# Residue replacements in a minibinder against SecB

The target is the protein-export protein SecB from Pseudomonadota.

Target sequence: MSEQQELQPAFSIEKIYVKDISLEVPNAPQVFLEQAQPEIDMQLASAGQQLDDGFFEVTLTVTVTAKLPEKTMFLCEVAQAGIFQIRNIPGEDLDPILGVACPNILFPYARETVSSVVNRAGFPPVLLAPINFEALYMQQRAQQAEAGNA

Starting binder sequence: SSPEEELYEALRELLEEILEILLELLEDVERDDAPEAVYEKSLAMMYIANARKLLEKVEEGTVDEAEVRFLERRVGKAVGRYVYYKARAAAQ

A model of the two together, with the target as the first chain:
């Protein structure tokens, strides 16, 4: 028998965990007297790093700011991480796995963590808008290729 | 000057200090080939963008001190963590 089993692509989620959570409610208790709906701002950062042969940590950091017209309702930041085993995948295919697939897997967990933390702060849960990580990844690659040709 | 103008000047100075720290951190992590630097680089880039947005709000008279303080605390945490990782790497 050939070595086909050793050549097949492998992808598995080994662990999902939170590296860090920050929550502030700077205008408590007065903010709870407000009846207006806040405007939600979300910012993202993503990082993938190799831990060992075939093992990678991907971290998706989500920062959420909820603002009323005259004051901040809450500020929340969650660093959502996972350990992924990725084997027998060509290097050119590894980058989109780390930059698109892994963040896509982590985002629902990050969304739930933000919602839970905000609820513990005394506010209704917040539903973060979906993110198209593939589009962001392709956009970044196109911009890098264009800058390299300039 | 009014108390509001003094507050905004203090926040502008704080944000400029935060940005200087972040740009130095980014330079350090970009020269660092260790895998552990990748996370800190991603945060530094995001926090730089946040600091610049807050500086624009200072100029517009719309800055919220709570946002600046939250950023300050997050930056301090990232710097402290990176110093720890750098010390571990040097001890190899």
């Amino acid at each position: 028998m050939s070595e086909q089993q050793e050549l097949q692509p492998a992808f598995s989620i080994e662990k999902i965990y939170v590296k860090d959570i920050s929550l502030e409610v700077p205008n408590a208790p007065q903010v709870f007297l407000e009846q207006a709906q806040p405007e939600i701002d979300m910012q993202l950062a993503s990082a993938g790093q190799q831990l060992d042969d075939g093992f990678f940590e991907v971290t998706l950091t989500v920062t959420v700011t909820a603002k009323l017209p005259e004051k901040t309702m809450f500020l929340c930041e969650v660093a959502q991480a996972g350990i992924f085993q990725i084997r027998n995948i060509p290097g050119e295919d590894l980058d989109p796995i780390l930059g698109v697939a892994c963040p896509n897997i982590l985002f629902p967990y990050a969304r739930e963590t933000v919602s839970s933390v905000v609820n513990r702060a005394g506010f209704p849960p917040v539903l973060l808008a979906p993110i198209n990580f593939e589009a962001l990844y392709m956009q970044q690659r196109a911009q890098q290729a264009e800058a390299g040709n300039a | 000057s009014s108390p509001e103008e003094e507050l905004y000047e203090a926040l502008r100075e704080l944000l400029e200090e935060i940005l200087e720290i972040l740009l130095e951190l980014l330079e350090d992590v970009e020269r660092d080939d260790a895998p552990e630097a990748v996370y800190e680089k991603s945060l530094a880039m995001m926090y730089i963008a946040n600091a610049r947005k807050l500086l624009e709000k200072v100029e517009e008279g719309t800055v919220d001190e709570a946002e600046v303080r939250f950023l300050e605390r997050r930056v301090g945490k990232a710097v402290g963590r990176y110093v720890y990782y750098k010390a571990r790497a040097a001890a190899q």

All structures and binding effects described here are predicted by computation, and none is an experimental measurement.

## Tyr39 to Gln and Lys57 to Trp

This variant of the binder greatly underperforms the starting sequence in silico. Binder Tyr39, on helix 2, originally rests against target Lys19, Thr59 and Ala79, while binder Lys57 lies near the like-charged target Lys67. The variant has no reliable bound model, so loss of the tyrosine ring is only one possible cause.

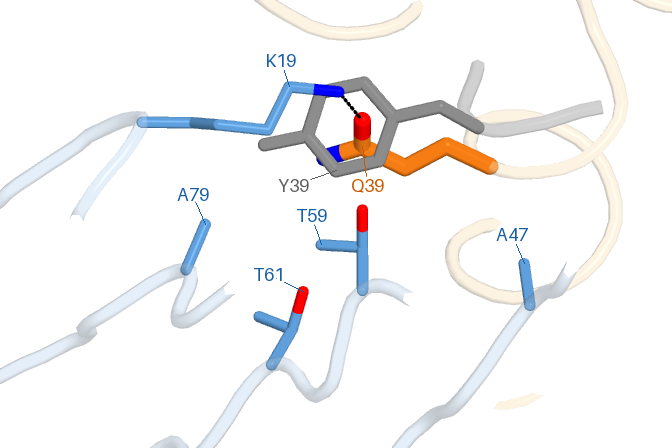
Binder Tyr39 to Gln is shown near target Lys19, Thr59 and Ala79, with the old side chain gray, the new one orange and target residues blue. Each close-up shows one of several predicted models, with close polar atoms joined by dashes; some don't hold up in repeat predictions, and the text doesn't count them.

## Lys57 to Glu and Arg74 to Lys

These replacements leave predicted performance about the same and are not retained. Binder Glu57 removes the like-charge pairing but only grazes target Lys67. On helix 3, binder Lys74 keeps the arginine's salt bridge to target Glu77, adds another to target Asp20 and hydrogen-bonds to target Ser22. The contacts do not explain the lack of benefit.

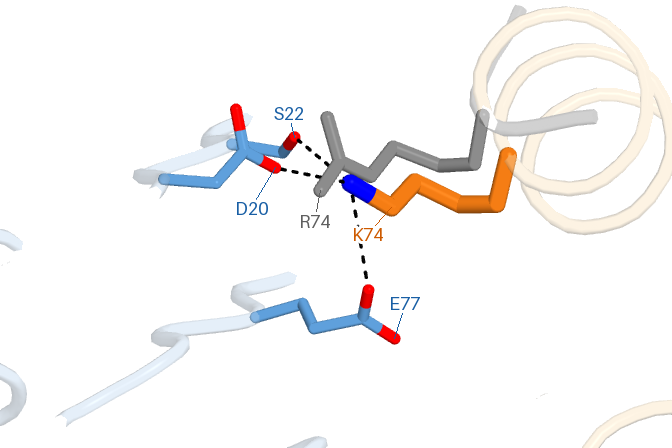
Binder Arg74 to Lys is shown with target Asp20, Ser22 and Glu77.

## Ser42 to Ala, Lys57 to Asn and Lys77 to Gly

The combination is expected to hurt binding. Binder positions 42 and 57 make only marginal contact afterwards, and Gly77 gives up a salt bridge to target Asp20. Glycine may also destabilize helix 3, although its effect is not isolated.

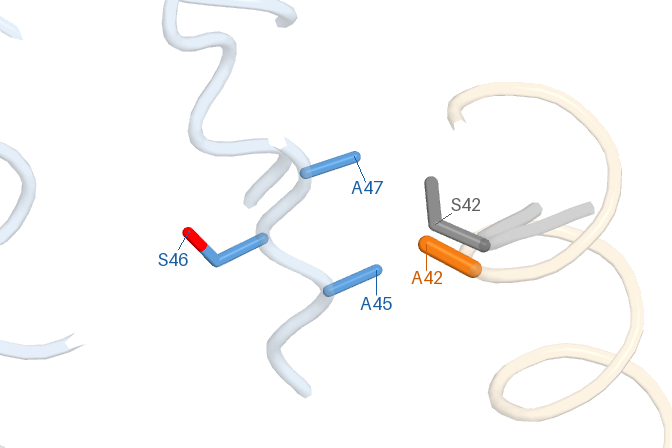
Binder Ser42 to Ala appears beside target Ala45, Ser46 and Ala47.

## Val38 to Ala, Leu43 to Gln, Met46 to Ser and Asp64 to Tyr

In silico, this variant underperforms the parent sequence. Binder Ala38 loses packing against target Ala47 and Gln49, as does binder Ser46 against target Gln43 and Ala45. Binder Gln43 exchanges packing for a hydrogen bond to target Thr61. In the binder loop, Tyr64 trades hydrogen bonds with target Thr72 for nearby packing and bonds to the backbone of target Leu68 and Pro69. The thinner contact along helix 2 plausibly outweighs these gains.

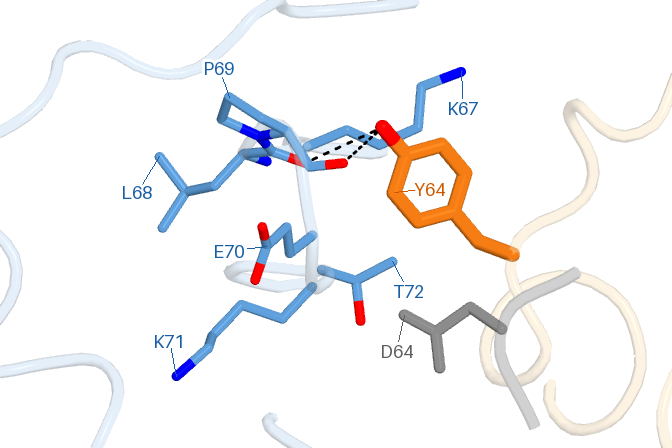
Binder Asp64 to Tyr is shown against target Lys67 through Thr72.

## Lys57 to Arg and Arg74 to Tyr

This pair is expected to hurt binding severely, and no dependable complex emerges. Binder Arg57 preserves the positive charge that lay near target Lys67, while binder Tyr74 cannot supply the former salt bridge to target Glu77. Either replacement could contribute.

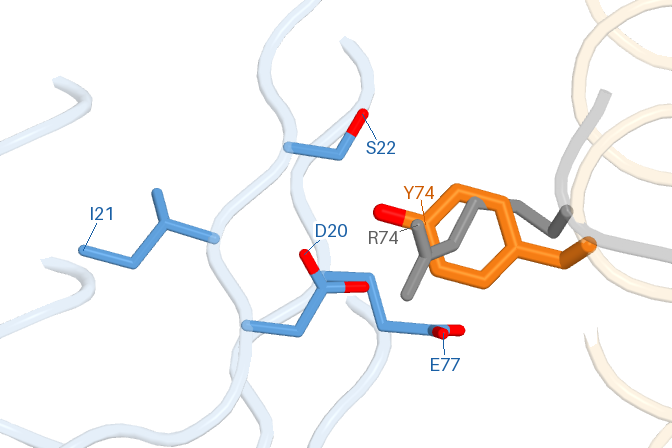
Binder Arg74 to Tyr appears with target Asp20, Ser22 and Glu77.

## Phe70 to Ile and Arg74 to Tyr

The variant underperforms by a wide margin in silico, and its placement is uncertain. In the parent sequence, binder Phe70 covers target Ser22, Glu24, Leu75, Cys76 and Glu77. A smaller, branched isoleucine may not span this patch, but the accompanying loss of charge at binder position 74 could also be responsible.

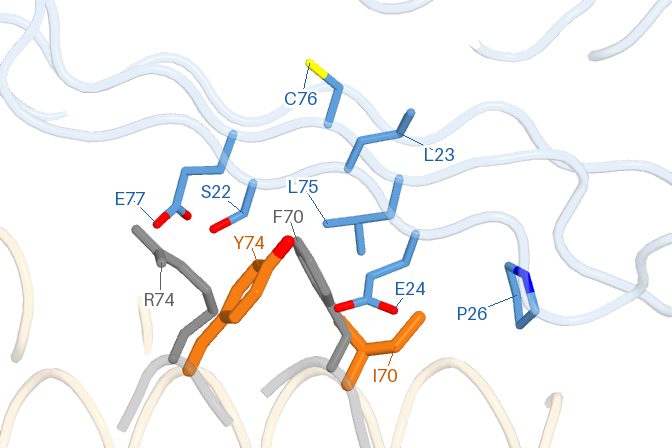
Binder Phe70 to Ile and Arg74 to Tyr are shown near target Ser22, Glu24, Leu75 and Glu77.

## Met46 to Phe, Lys57 to Glu, Ala66 to Leu and Phe70 to Trp

Together these replacements are expected to hurt greatly. Three add bulk where the binder already meets the target: Met46 at target Gln43 and Ala45, Ala66 at target Pro26, and Phe70 around target Leu75. Crowding is a reasonable inference, though there is no trustworthy pose to confirm it.

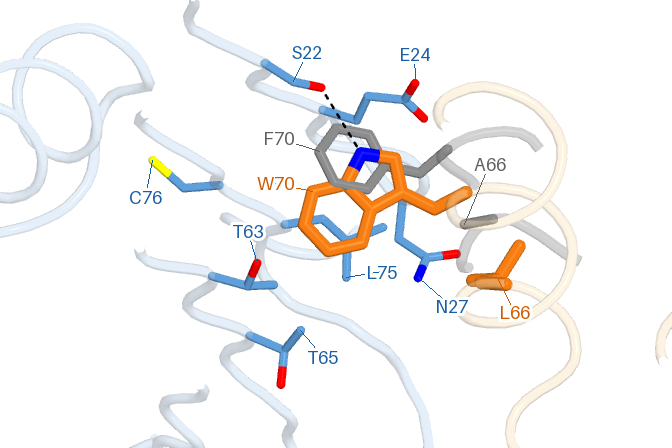
Binder Phe70 to Trp and Ala66 to Leu appear near target Ser22, Glu24, Asn27 and Leu75.

## Pro35 to Leu, Val38 to Leu, Asp64 to Tyr and Arg74 to Asn

This variant strongly underperforms in silico and cannot be positioned with confidence. It enlarges two binder residues near target Gln49, removes the aspartate bonded to target Thr72, and removes the charge paired with target Glu77. These effects cannot be separated.

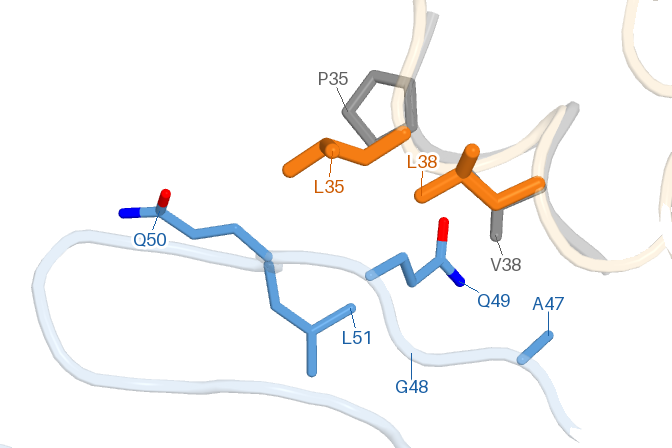
Binder Val38 to Leu and Pro35 to Leu are overlaid on the parent pose near target Ala47 through Leu51.

## Asn50 to Ile, Lys57 to Glu, Arg74 to Lys and Ala78 to Ser

This variant outperforms the starting binder in silico and becomes the parent sequence. Binder Ile50 replaces a hydrogen bond to target Gln43 with packing against target Gln43 and Thr63. Binder Glu57 now forms a salt bridge with target Lys67, and binder Lys74 again engages target Asp20, Ser22 and Glu77.

Because the replacements at 57 and 74 are neutral as a pair, the gain appears to require Ile50, Ser78 or both. Ile50 is the likelier contributor, since it lays nonpolar surface against the target strands, whereas position 78 makes no consistent contact.

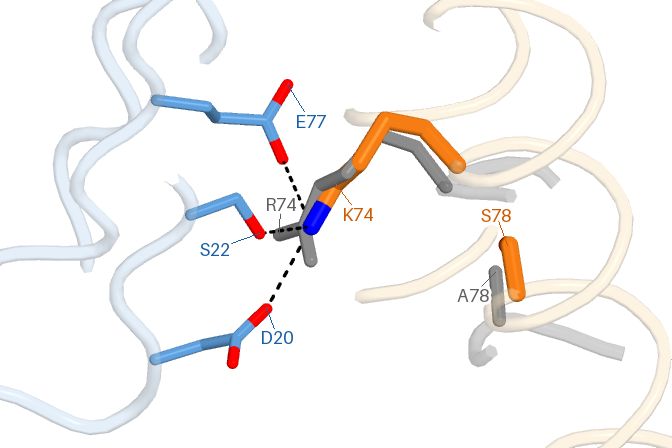
Binder Arg74 to Lys and Ala78 to Ser are shown with target Asp20, Ser22 and Glu77.

## Ser42 to Asp and Ala49 to Gly

These two replacements are expected to hurt binding sharply. Binder Ser42 sits against target Ala47, and Asp42 additionally reaches target Ser46, while binder Gly49 loses a faint contact with target Gln43. The contacts change little, but an unpaired charge in a close-fitting site and a glycine within helix 2 may each be costly.

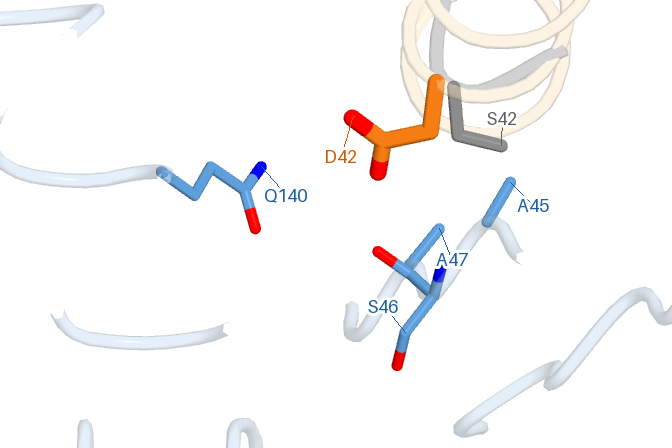
Binder Ser42 to Asp appears with target Ala45, Ser46, Ala47 and Gln140.

## Ala34 to Ser and Val38 to Ala

The pair is expected to help and is carried forward. Binder position 34, previously without stable contact, now brushes target Gln49. Binder Ala38 settles against that same residue, which Val38 only skims in the parent sequence. A smaller side chain may allow closer approach here, although Ala38 also occurs in an earlier unfavorable combination.

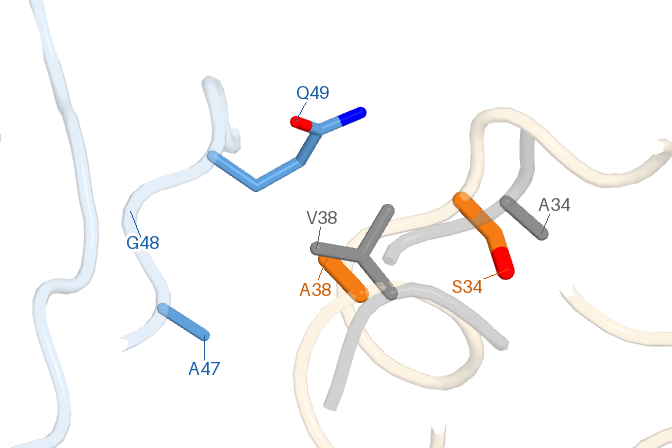
Binder Val38 to Ala and Ala34 to Ser are shown beside target Ala47, Gly48 and Gln49.

## Lys41 to Glu, Leu43 to Asn and Lys77 to Glu

In silico, this variant outperforms the parent sequence and takes its place. Binder Asn43 keeps the leucine's packing against target Thr61 and adds a hydrogen bond, which suits a hydroxyl-bearing partner. Binder position 41 stays clear of the target, while binder Glu77 turns a salt bridge with target Asp20 into a like-charge pairing. Asn43 is the most plausible source of the gain, but it is not tested alone.

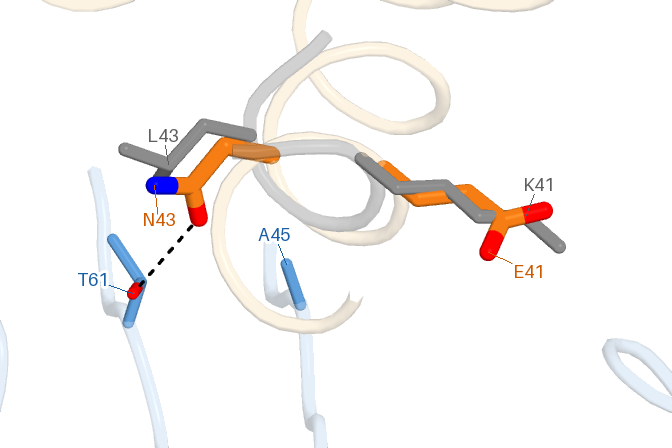
Binder Leu43 to Asn and Lys41 to Glu appear with target Ala45 and Thr61.

## Met46 to Phe and Ile50 to Asn

With these replacements, the binder underperforms heavily in silico. Binder Met46 stretches across target Gln43, Leu44, Ala45, Thr61 and Thr63, and Phe46 keeps all but the last. Binder Asn50 also loses target Thr63 and scarcely reaches target Gln43. A rigid ring beside a polar residue may fit these strands less well than methionine beside isoleucine.

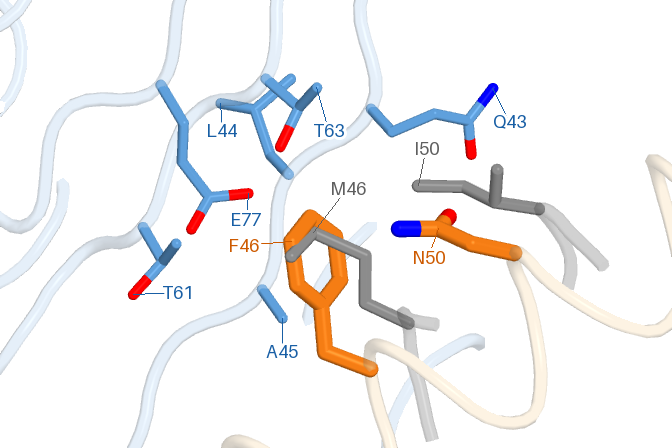
Binder Met46 to Phe and Ile50 to Asn are shown over target Gln43, Ala45, Thr61 and Thr63.

## Ala38 to Leu and Glu57 to Lys

Relative to the parent sequence, this pair is expected to hurt. Binder Leu38 contacts target Gln49 as the alanine does, whereas binder Lys57 exchanges the salt bridge to target Lys67 for neighboring positive charges. Repulsion is the more evident explanation, though the leucine's bulk may contribute.

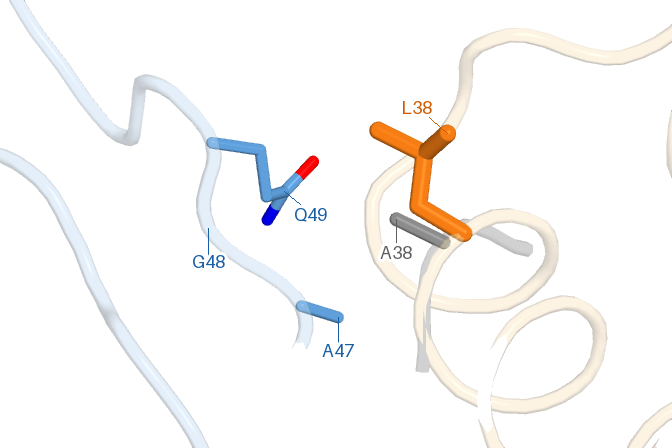
Binder Ala38 to Leu appears beside target Ala47, Gly48 and Gln49.

## Asp28 to Ala and Glu67 to His

The variant roughly matches the parent sequence in silico and is not adopted. Binder position 28, on helix 1, lies outside the interface. Binder His67 substitutes a hydrogen bond for the salt bridge to target Lys67, stays against target Thr65 and gains contact with target Leu75. These changes may offset one another.

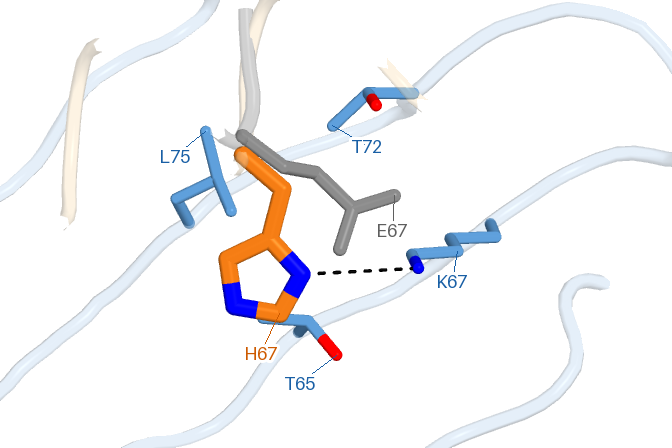
Binder Glu67 to His is shown with target Thr65, Lys67, Thr72 and Leu75.

## The final design and what the predictions favor

The best design is the variant that introduces Lys41 to Glu, Leu43 to Asn and Lys77 to Glu. It inherits Ser34, Ala38, Ile50, Glu57, Lys74 and Ser78, and it far outperforms the starting binder in silico, with a confidently modelled interface.

Final binder sequence: SSPEEELYEALRELLEEILEILLELLEDVERDDSPEAAYEESNAMMYIAIARKLLEEVEEGTVDEAEVRFLERKVGESVGRYVYYKARAAAQ

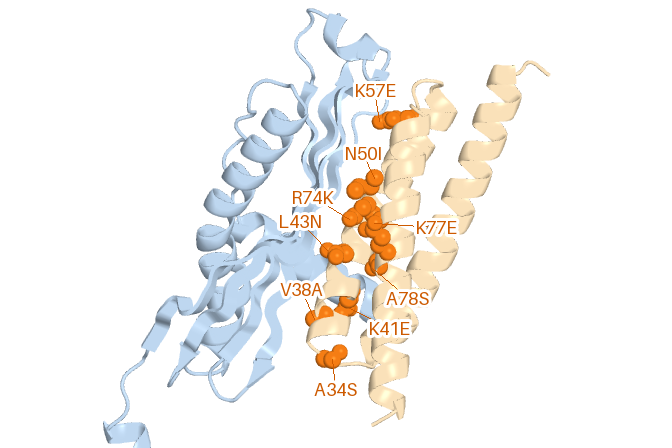
The final complex is shown with the target pale blue, the binder pale orange and side chains that differ from the start as orange spheres.

The predictions favor two helices fitted closely to the SecB strands, although every variant combines replacements, so individual preferences remain inferences. On binder helix 2, they favor a small residue at 38 against target Gln49, tyrosine at 39 over target Thr59 and Ala79, and a compact hydrogen-bonding residue at 43 facing target Thr61. Flexible Met46 and nonpolar Ile50 cover target Gln43 and Thr63. On helix 3, the ring of Phe70 spans the patch around target Ser22 and Leu75.

Around this packing, the favored binder offers an acidic residue at 57 to target Lys67, and basic residues at 53 to target Asp41, at 73 to target Glu24, and at 74 to target Asp20 and Glu77. Salt bridges from binder positions 67 and 77 appear dispensable. The predictions disfavor combinations that remove the binder's positive charge at 74, replace Tyr39, Met46 or Phe70, put aspartate at 42, or introduce glycine into the contacting helices.